# A minibinder for a Flavobacterium DNRLRE domain-containing protein

The surface this binder covers is a patch of strands bordered by loops, with aromatic and aliphatic side chains lying among charged ones. It belongs to a DNRLRE domain-containing protein from Flavobacterium sp., and the sequence here may represent one domain.

Target sequence: MRRLYSSILLATLIFAACDSNSQKEITIIPDPAKGQDAIISSLEHSKNFFNEENNHLYAAINGENTNITRVLINFKEIPRNVEIDSAYLSFKFNTTSIYGKEHYGVNQFVVSRVVSPWNKEDLTWDNRPVVSEFNKVYHDKVVLNNDPNRINVTKLVQEISDDYENSYGFELKLLNENQNALLLLASSNHPNKDLRPKLQVYYKEKK

Starting binder, 69 residues: DEAAERRRREVREEVIALIRRYYAGDPEALDRAREVADEGLAELPDPNSEHEARTLFIVSHVRVAAEQQ

The binder's third helix lies across the target's strand residues Tyr58, Ala60, Ala181 and Leu182, and reaches loop residues including Glu44, Tyr99, Tyr104 and Asn180. From the first helix, binder Arg8 and Arg12 meet target Ile98.

All structures and binding effects here come from computation, and only experiments could confirm them. Each step makes two substitutions in the binder and is compared with the running best, initially the starting design.

## Step 1: p.Arg12Tyr and p.Ala66Tyr

Together, p.Arg12Tyr and p.Ala66Tyr are predicted to diminish binding sharply. In the starting design, binder Arg12 hydrogen-bonds to the backbone of target Ile98, while binder Ala66 only grazes target Gly105. The variant has no reliable pose, so its contacts are unknown. Either ring might be hard to accommodate.

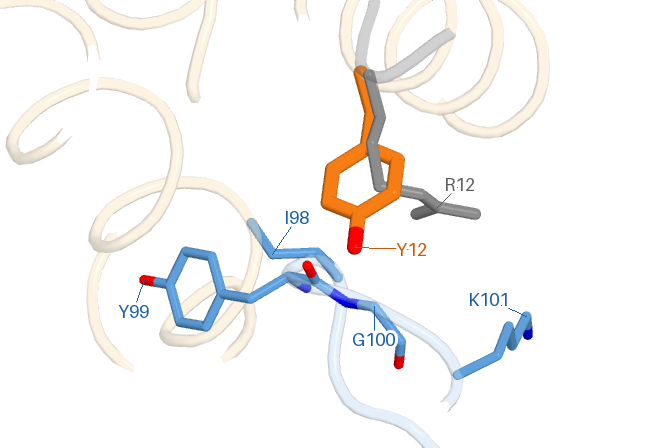
p.Arg12Tyr is overlaid on the earlier pose near target Ile98, Tyr99 and Lys101, with the old side chain gray, the new one orange and target residues blue. Throughout, dashed lines are the polar contacts of just the one model drawn; a bond that most other predictions lack is treated as absent in the text.

## Step 2: p.Arg12Thr and p.His61Tyr

With p.Arg12Thr and p.His61Tyr, predicted binding is essentially unchanged. The short threonine gives up the hydrogen bond and only brushes target Ile98, but it also removes a positive charge near target Lys101. Binder Tyr61 rests against target Asn62, whereas the histidine had no steady partner. Gains and losses may cancel, and the starting design remains the running best.

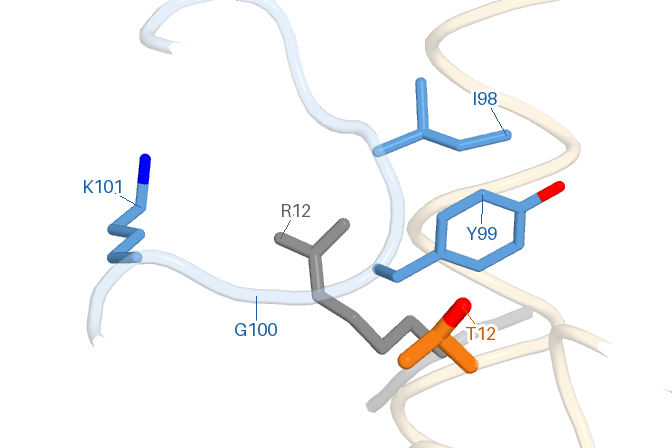
p.Arg12Thr is shown beside target Ile98, Tyr99, Gly100 and Lys101.

## Step 3: p.Ile16Val and p.Ala66Val

The pair p.Ile16Val and p.Ala66Val is predicted to boost binding greatly. Binder position 16, in the first helix, has no steady target contact before or after. At the end of the third helix, Val66 packs against target Gly105 and Asn180, where alanine hardly reached. A compact branched side chain plausibly fills spare room there, although an indirect effect of Val16 cannot be excluded. Both substitutions enter the running best.

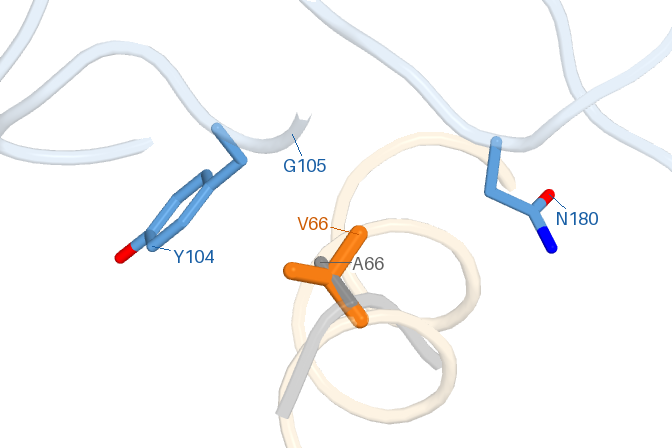
p.Ala66Val is shown with target Tyr104, Gly105 and Asn180.

## Step 4: p.Arg12His and p.Glu50Gln

A large drop in predicted binding follows p.Arg12His and p.Glu50Gln. In the running best, binder Arg12 lies along target Tyr99 and Gly100 as well as bonding to the Ile98 backbone. Histidine keeps only the Tyr99 contact, and binder Glu52 loses its own contact with that ring. Binder position 50 has no steady partner in either form. This points toward position 12, though the removed negative charge could also matter.

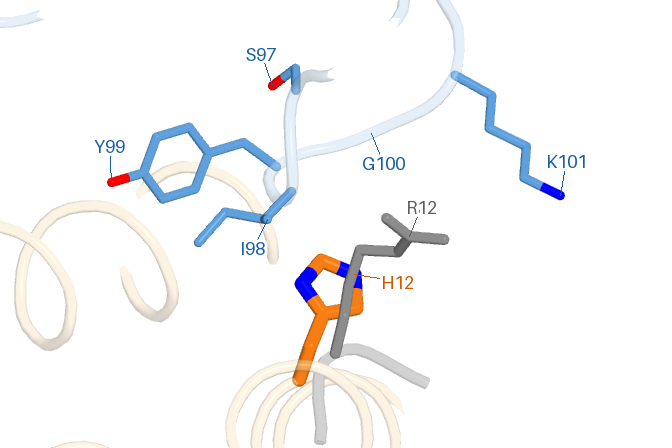
p.Arg12His is shown against the target loop from Ser97 to Lys101.

## Step 5: p.Arg12Leu and p.Ala65Asn

Combining p.Arg12Leu with p.Ala65Asn is predicted to diminish binding severely. Leucine touches target Tyr99 but cannot donate a side-chain hydrogen bond to the Ile98 backbone. Binder Asn65 packs and hydrogen-bonds with target Asn180, which alanine only skimmed, yet the design still falls behind. Arginine's reach probably helps at position 12, although step 2 suggests its loss can be tolerated in some combinations.

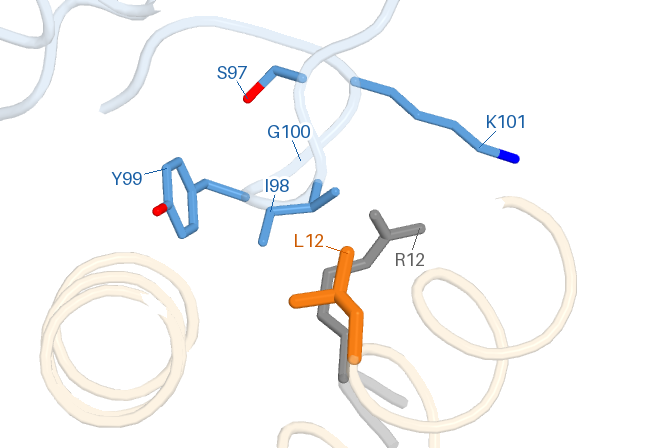
p.Arg12Leu is shown near target Ile98, Tyr99, Gly100 and Lys101.

## Step 6: p.Asn48Glu and p.Thr55Tyr

Predicted binding falls steeply with p.Asn48Glu and p.Thr55Tyr. Binder Asn48 sits in a loop, just touching target Asn51, while binder Thr55 in the third helix nestles against target His56 and Tyr99. No dependable pose emerges for the variant. A tyrosine may be too large for the space threonine occupies, but this pair alone cannot separate the two effects.

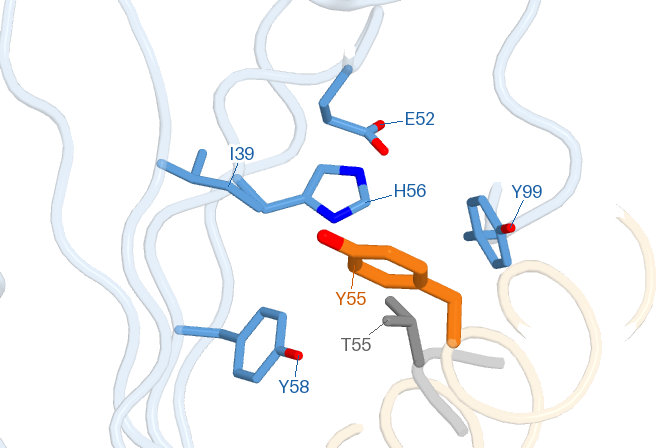
p.Thr55Tyr is shown among target His56, Tyr58 and Tyr99.

## Step 7: p.Asn48Glu and p.Glu52Gln

Pairing p.Asn48Glu with p.Glu52Gln is predicted to boost binding. Binder Glu48 forms a salt bridge with target Lys47. Binder Gln52 keeps the glutamate's contact with target Ile98 but not with Tyr99, and a neutral amide may suit that hydrophobic neighbor better. Binder His51 also gains target Lys47 and binder Val59 gains target Tyr58, while binder Thr55 leaves target His56.

Both substitutions join the running best, with the credit unresolved. Since Glu48 is accommodated here, Tyr55 becomes the likelier cause of the drop in step 6.

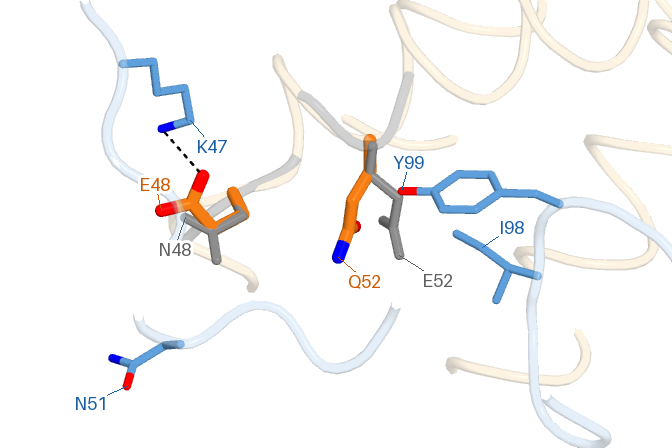
p.Glu52Gln and p.Asn48Glu are shown with target Lys47, Asn51, Ile98 and Tyr99.

## Step 8: p.Thr55Val and p.Ile58Thr

The substitutions p.Thr55Val and p.Ile58Thr are predicted to diminish binding. Binder position 55 still meets target Tyr99, and binder position 58 still meets target Tyr58. Nearby, binder His51 and Arg54 lose packing against target Glu44 and Leu43, respectively. Threonine is smaller and more polar than isoleucine, so it may cover the Tyr58 ring less well even while touching it.

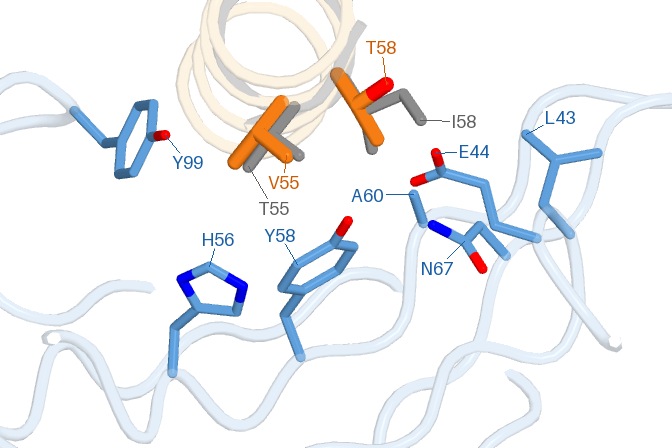
p.Thr55Val and p.Ile58Thr are shown with target Leu43, Glu44, Tyr58 and Tyr99.

## Step 9: p.Glu48Ala and p.Ala65Pro

Introducing p.Glu48Ala and p.Ala65Pro is predicted to diminish binding heavily. The variant cannot be placed on the target with confidence. Alanine lacks the charge that paired with target Lys47, and proline, having no backbone amide hydrogen, could distort the binder's third helix beside target Asn180. Either could contribute.

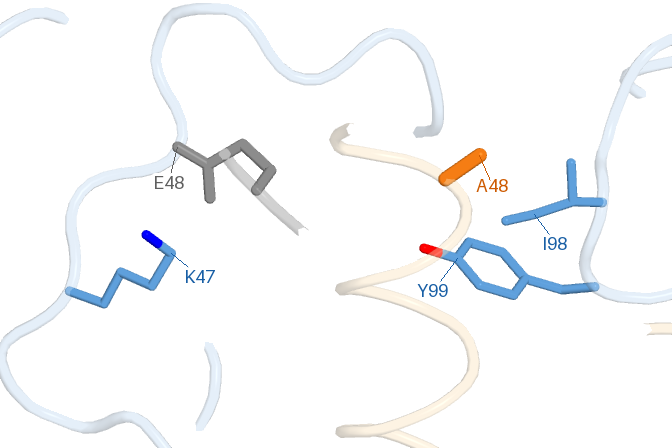
p.Glu48Ala is overlaid on the earlier pose, with target Lys47, Ile98 and Tyr99.

## Step 10: p.Ile58Thr and p.Val66Ala

Under p.Ile58Thr and p.Val66Ala, predicted binding declines. Binder Thr58 again touches target Tyr58. Binder Ala66 lies against target Tyr104 in place of valine's contacts with Gly105 and Asn180, and binder Ala65 now packs on Asn180. Both substitutions shrink a hydrophobic side chain. The result fits steps 3 and 8 without showing how much each one costs.

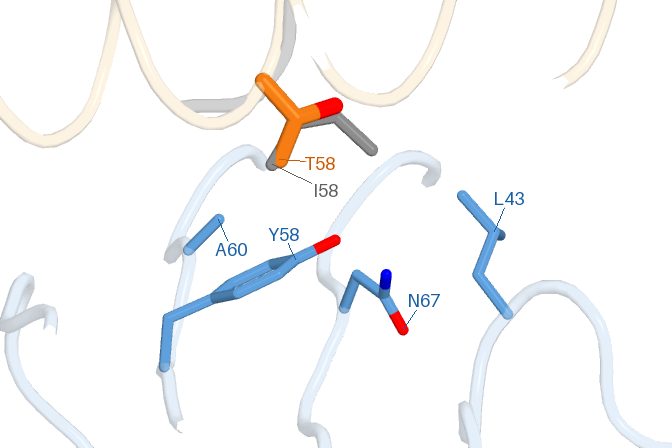
p.Ile58Thr is shown with target Leu43, Tyr58, Ala60 and Asn67.

## Step 11: p.Thr55Val and p.Val62Ile

The combination of p.Thr55Val and p.Val62Ile leaves predicted binding about level. Binder Val55 keeps target Tyr99 and adds His56. Binder Ile62 retains target Ala60, Asn180 and Ala181 and extends to Tyr58, but binder Val59 loses that ring and binder His51 loses packing on target Glu44. Contacts seem to be traded, and the running best stands. Valine appears acceptable at 55, which strengthens the suspicion of Thr58 in step 8.

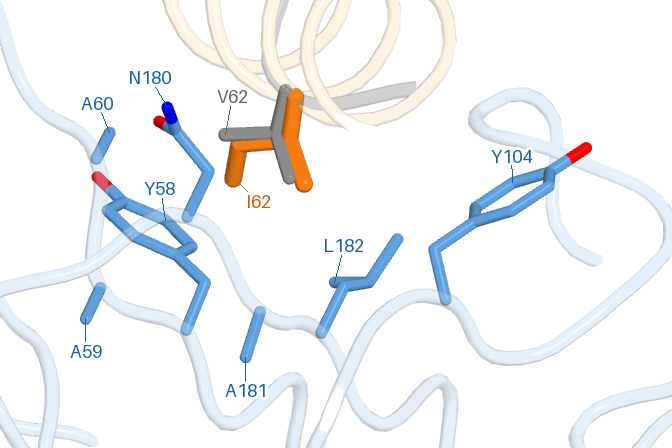
p.Val62Ile is shown among target Tyr58, Ala60, Asn180 and Ala181.

## Step 12: p.Glu48Tyr and p.Gln52Leu

Making p.Glu48Tyr and p.Gln52Leu is predicted to diminish binding drastically. Tyrosine cannot reproduce the salt bridge to target Lys47. Leucine might seem a natural replacement for glutamine beside target Ile98, but the variant yields no trustworthy pose, so there is no evidence that it packs there.

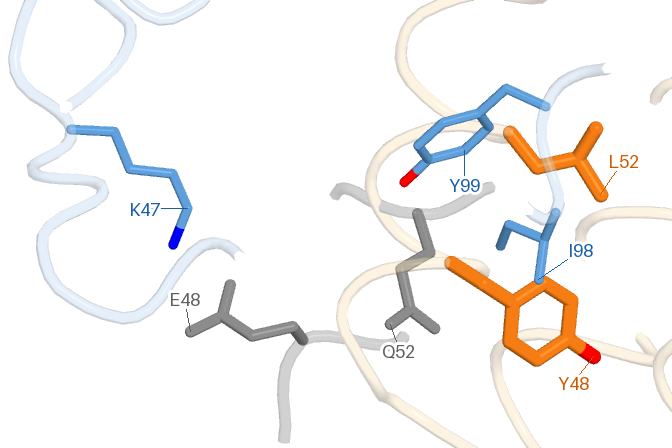
p.Glu48Tyr and p.Gln52Leu are overlaid on the earlier pose near target Lys47, Ile98 and Tyr99.

## Step 13: p.Glu48Leu and p.His51Gln

Binding is predicted to diminish with p.Glu48Leu and p.His51Gln. Binder Leu48 loses the salt bridge and finds no steady partner. Binder His51 had hydrogen-bonded to target Glu44 and packed against Glu44, Lys47 and Phe49, whereas glutamine meets target Glu53.

The whole binder shifts. Its Arg12 loses the bond to target Ile98, while its Arg8, Tyr23 and Leu30 make new contacts with target Tyr99, Asn62 and Leu43, respectively. Glu48 and His51 may together hold the binder in register.

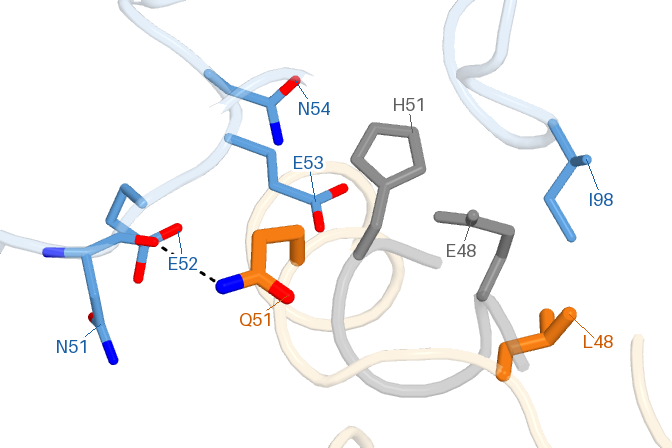
p.His51Gln and p.Glu48Leu are shown with the old binder overlaid on the new pose, near target Asn51, Glu53 and Ile98.

## Step 14: p.Thr55Val and p.Leu56Met

Little changes in predicted binding with p.Thr55Val and p.Leu56Met. Binder Val55 again touches target His56 and Tyr99. The flexible Met56 keeps leucine's contact with target Tyr99 and also reaches Ile98, while binder Val59 loses target Tyr58. These similarly sized side chains appear tolerated but bring no net advantage, so neither is carried forward.

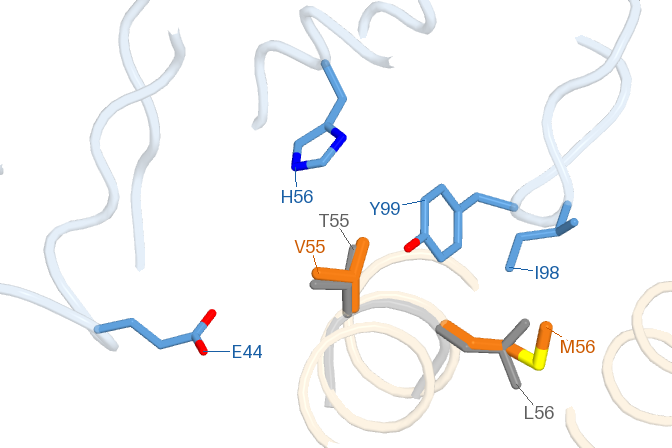
p.Thr55Val and p.Leu56Met are shown with target Glu44, His56, Ile98 and Tyr99.

## Step 15: p.Arg8Met and p.Gln52Phe

Jointly, p.Arg8Met and p.Gln52Phe are predicted to diminish binding strongly. Binder Arg8 and Gln52 both lie against target Ile98, and replacing them leaves the pose uncertain. Their polar tips may suit the edge of the interface, where a side chain can touch isoleucine and still reach water. Crowding by phenylalanine is another possibility.

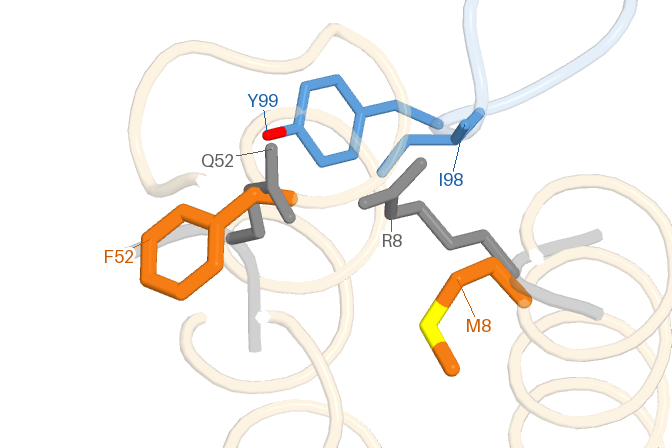
p.Gln52Phe and p.Arg8Met are overlaid on the earlier pose beside target Ile98 and Tyr99.

## Step 16: p.Arg8Gln and p.Ala65Trp

A major loss of binding is predicted for p.Arg8Gln with p.Ala65Trp. Glutamine shortens the side chain that met target Ile98, and tryptophan puts a large ring where alanine lightly touched target Asn180. Without a credible pose, contacts cannot explain the result. Every replacement of binder Arg8 or Ala65 fares poorly, but always alongside another substitution.

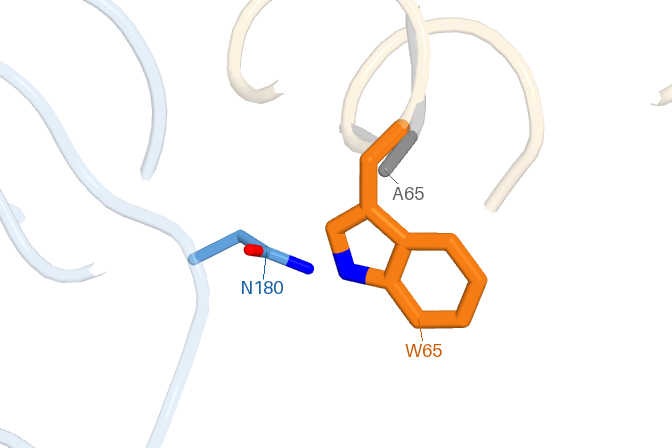
p.Ala65Trp is overlaid on the earlier pose next to target Asn180.

## The resulting design

The best design overall comes from step 7 and carries p.Ile16Val, p.Asn48Glu, p.Glu52Gln and p.Ala66Val. Its interface is modelled with confidence, and its predicted binding is far stronger than that of the starting design.

Final binder: DEAAERRRREVREEVVALIRRYYAGDPEALDRAREVADEGLAELPDPESEHQARTLFIVSHVRVAVEQQ

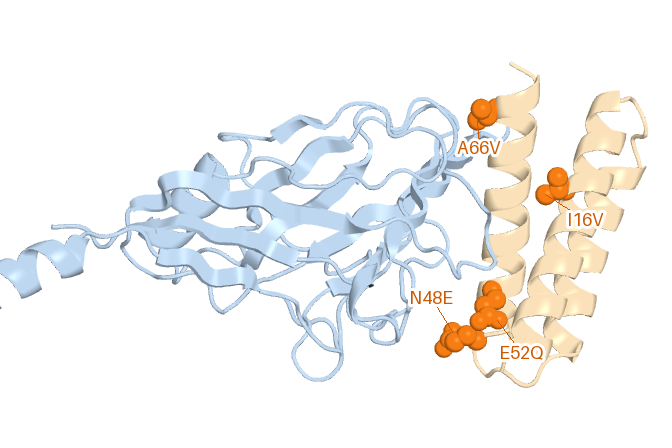
The whole final complex is shown with the target pale blue, the binder pale orange and the side chains that differ from the start as orange spheres.

## What this target wants from a binder

The predictions favor a helix with small to medium, mostly hydrophobic side chains at its center. Binder Ile58, Val59 and Val62 cover target Tyr58, Ala60, Ala181 and Leu182, while binder Thr55 and Leu56 meet target Tyr99. Valine at 55, paired with isoleucine at 62 or methionine at 56, is tolerated. At the helix end, the favored arrangement is a small Ala65 and a compact Val66 against target Gly105 and Asn180.

Around this center, the predictions favor polar partners. Binder Glu48 pairs with target Lys47, binder His51 and Arg54 engage target Glu44, and binder Arg63 hydrogen-bonds to target Tyr104, although Arg54 and Arg63 are never varied. Target Ile98 is best served by binder Arg8, Gln52 and Arg12, the last bonding to its backbone.

Since substitutions always come in pairs, the cautions are inferences. The predictions disfavor large rings at binder positions 55, 65 and 66, proline or asparagine at 65, threonine at 58, and tyrosine, histidine or leucine at 12. They also argue against replacing Arg8, putting hydrophobic side chains at 48 or 52, or giving up Glu48 and His51 together.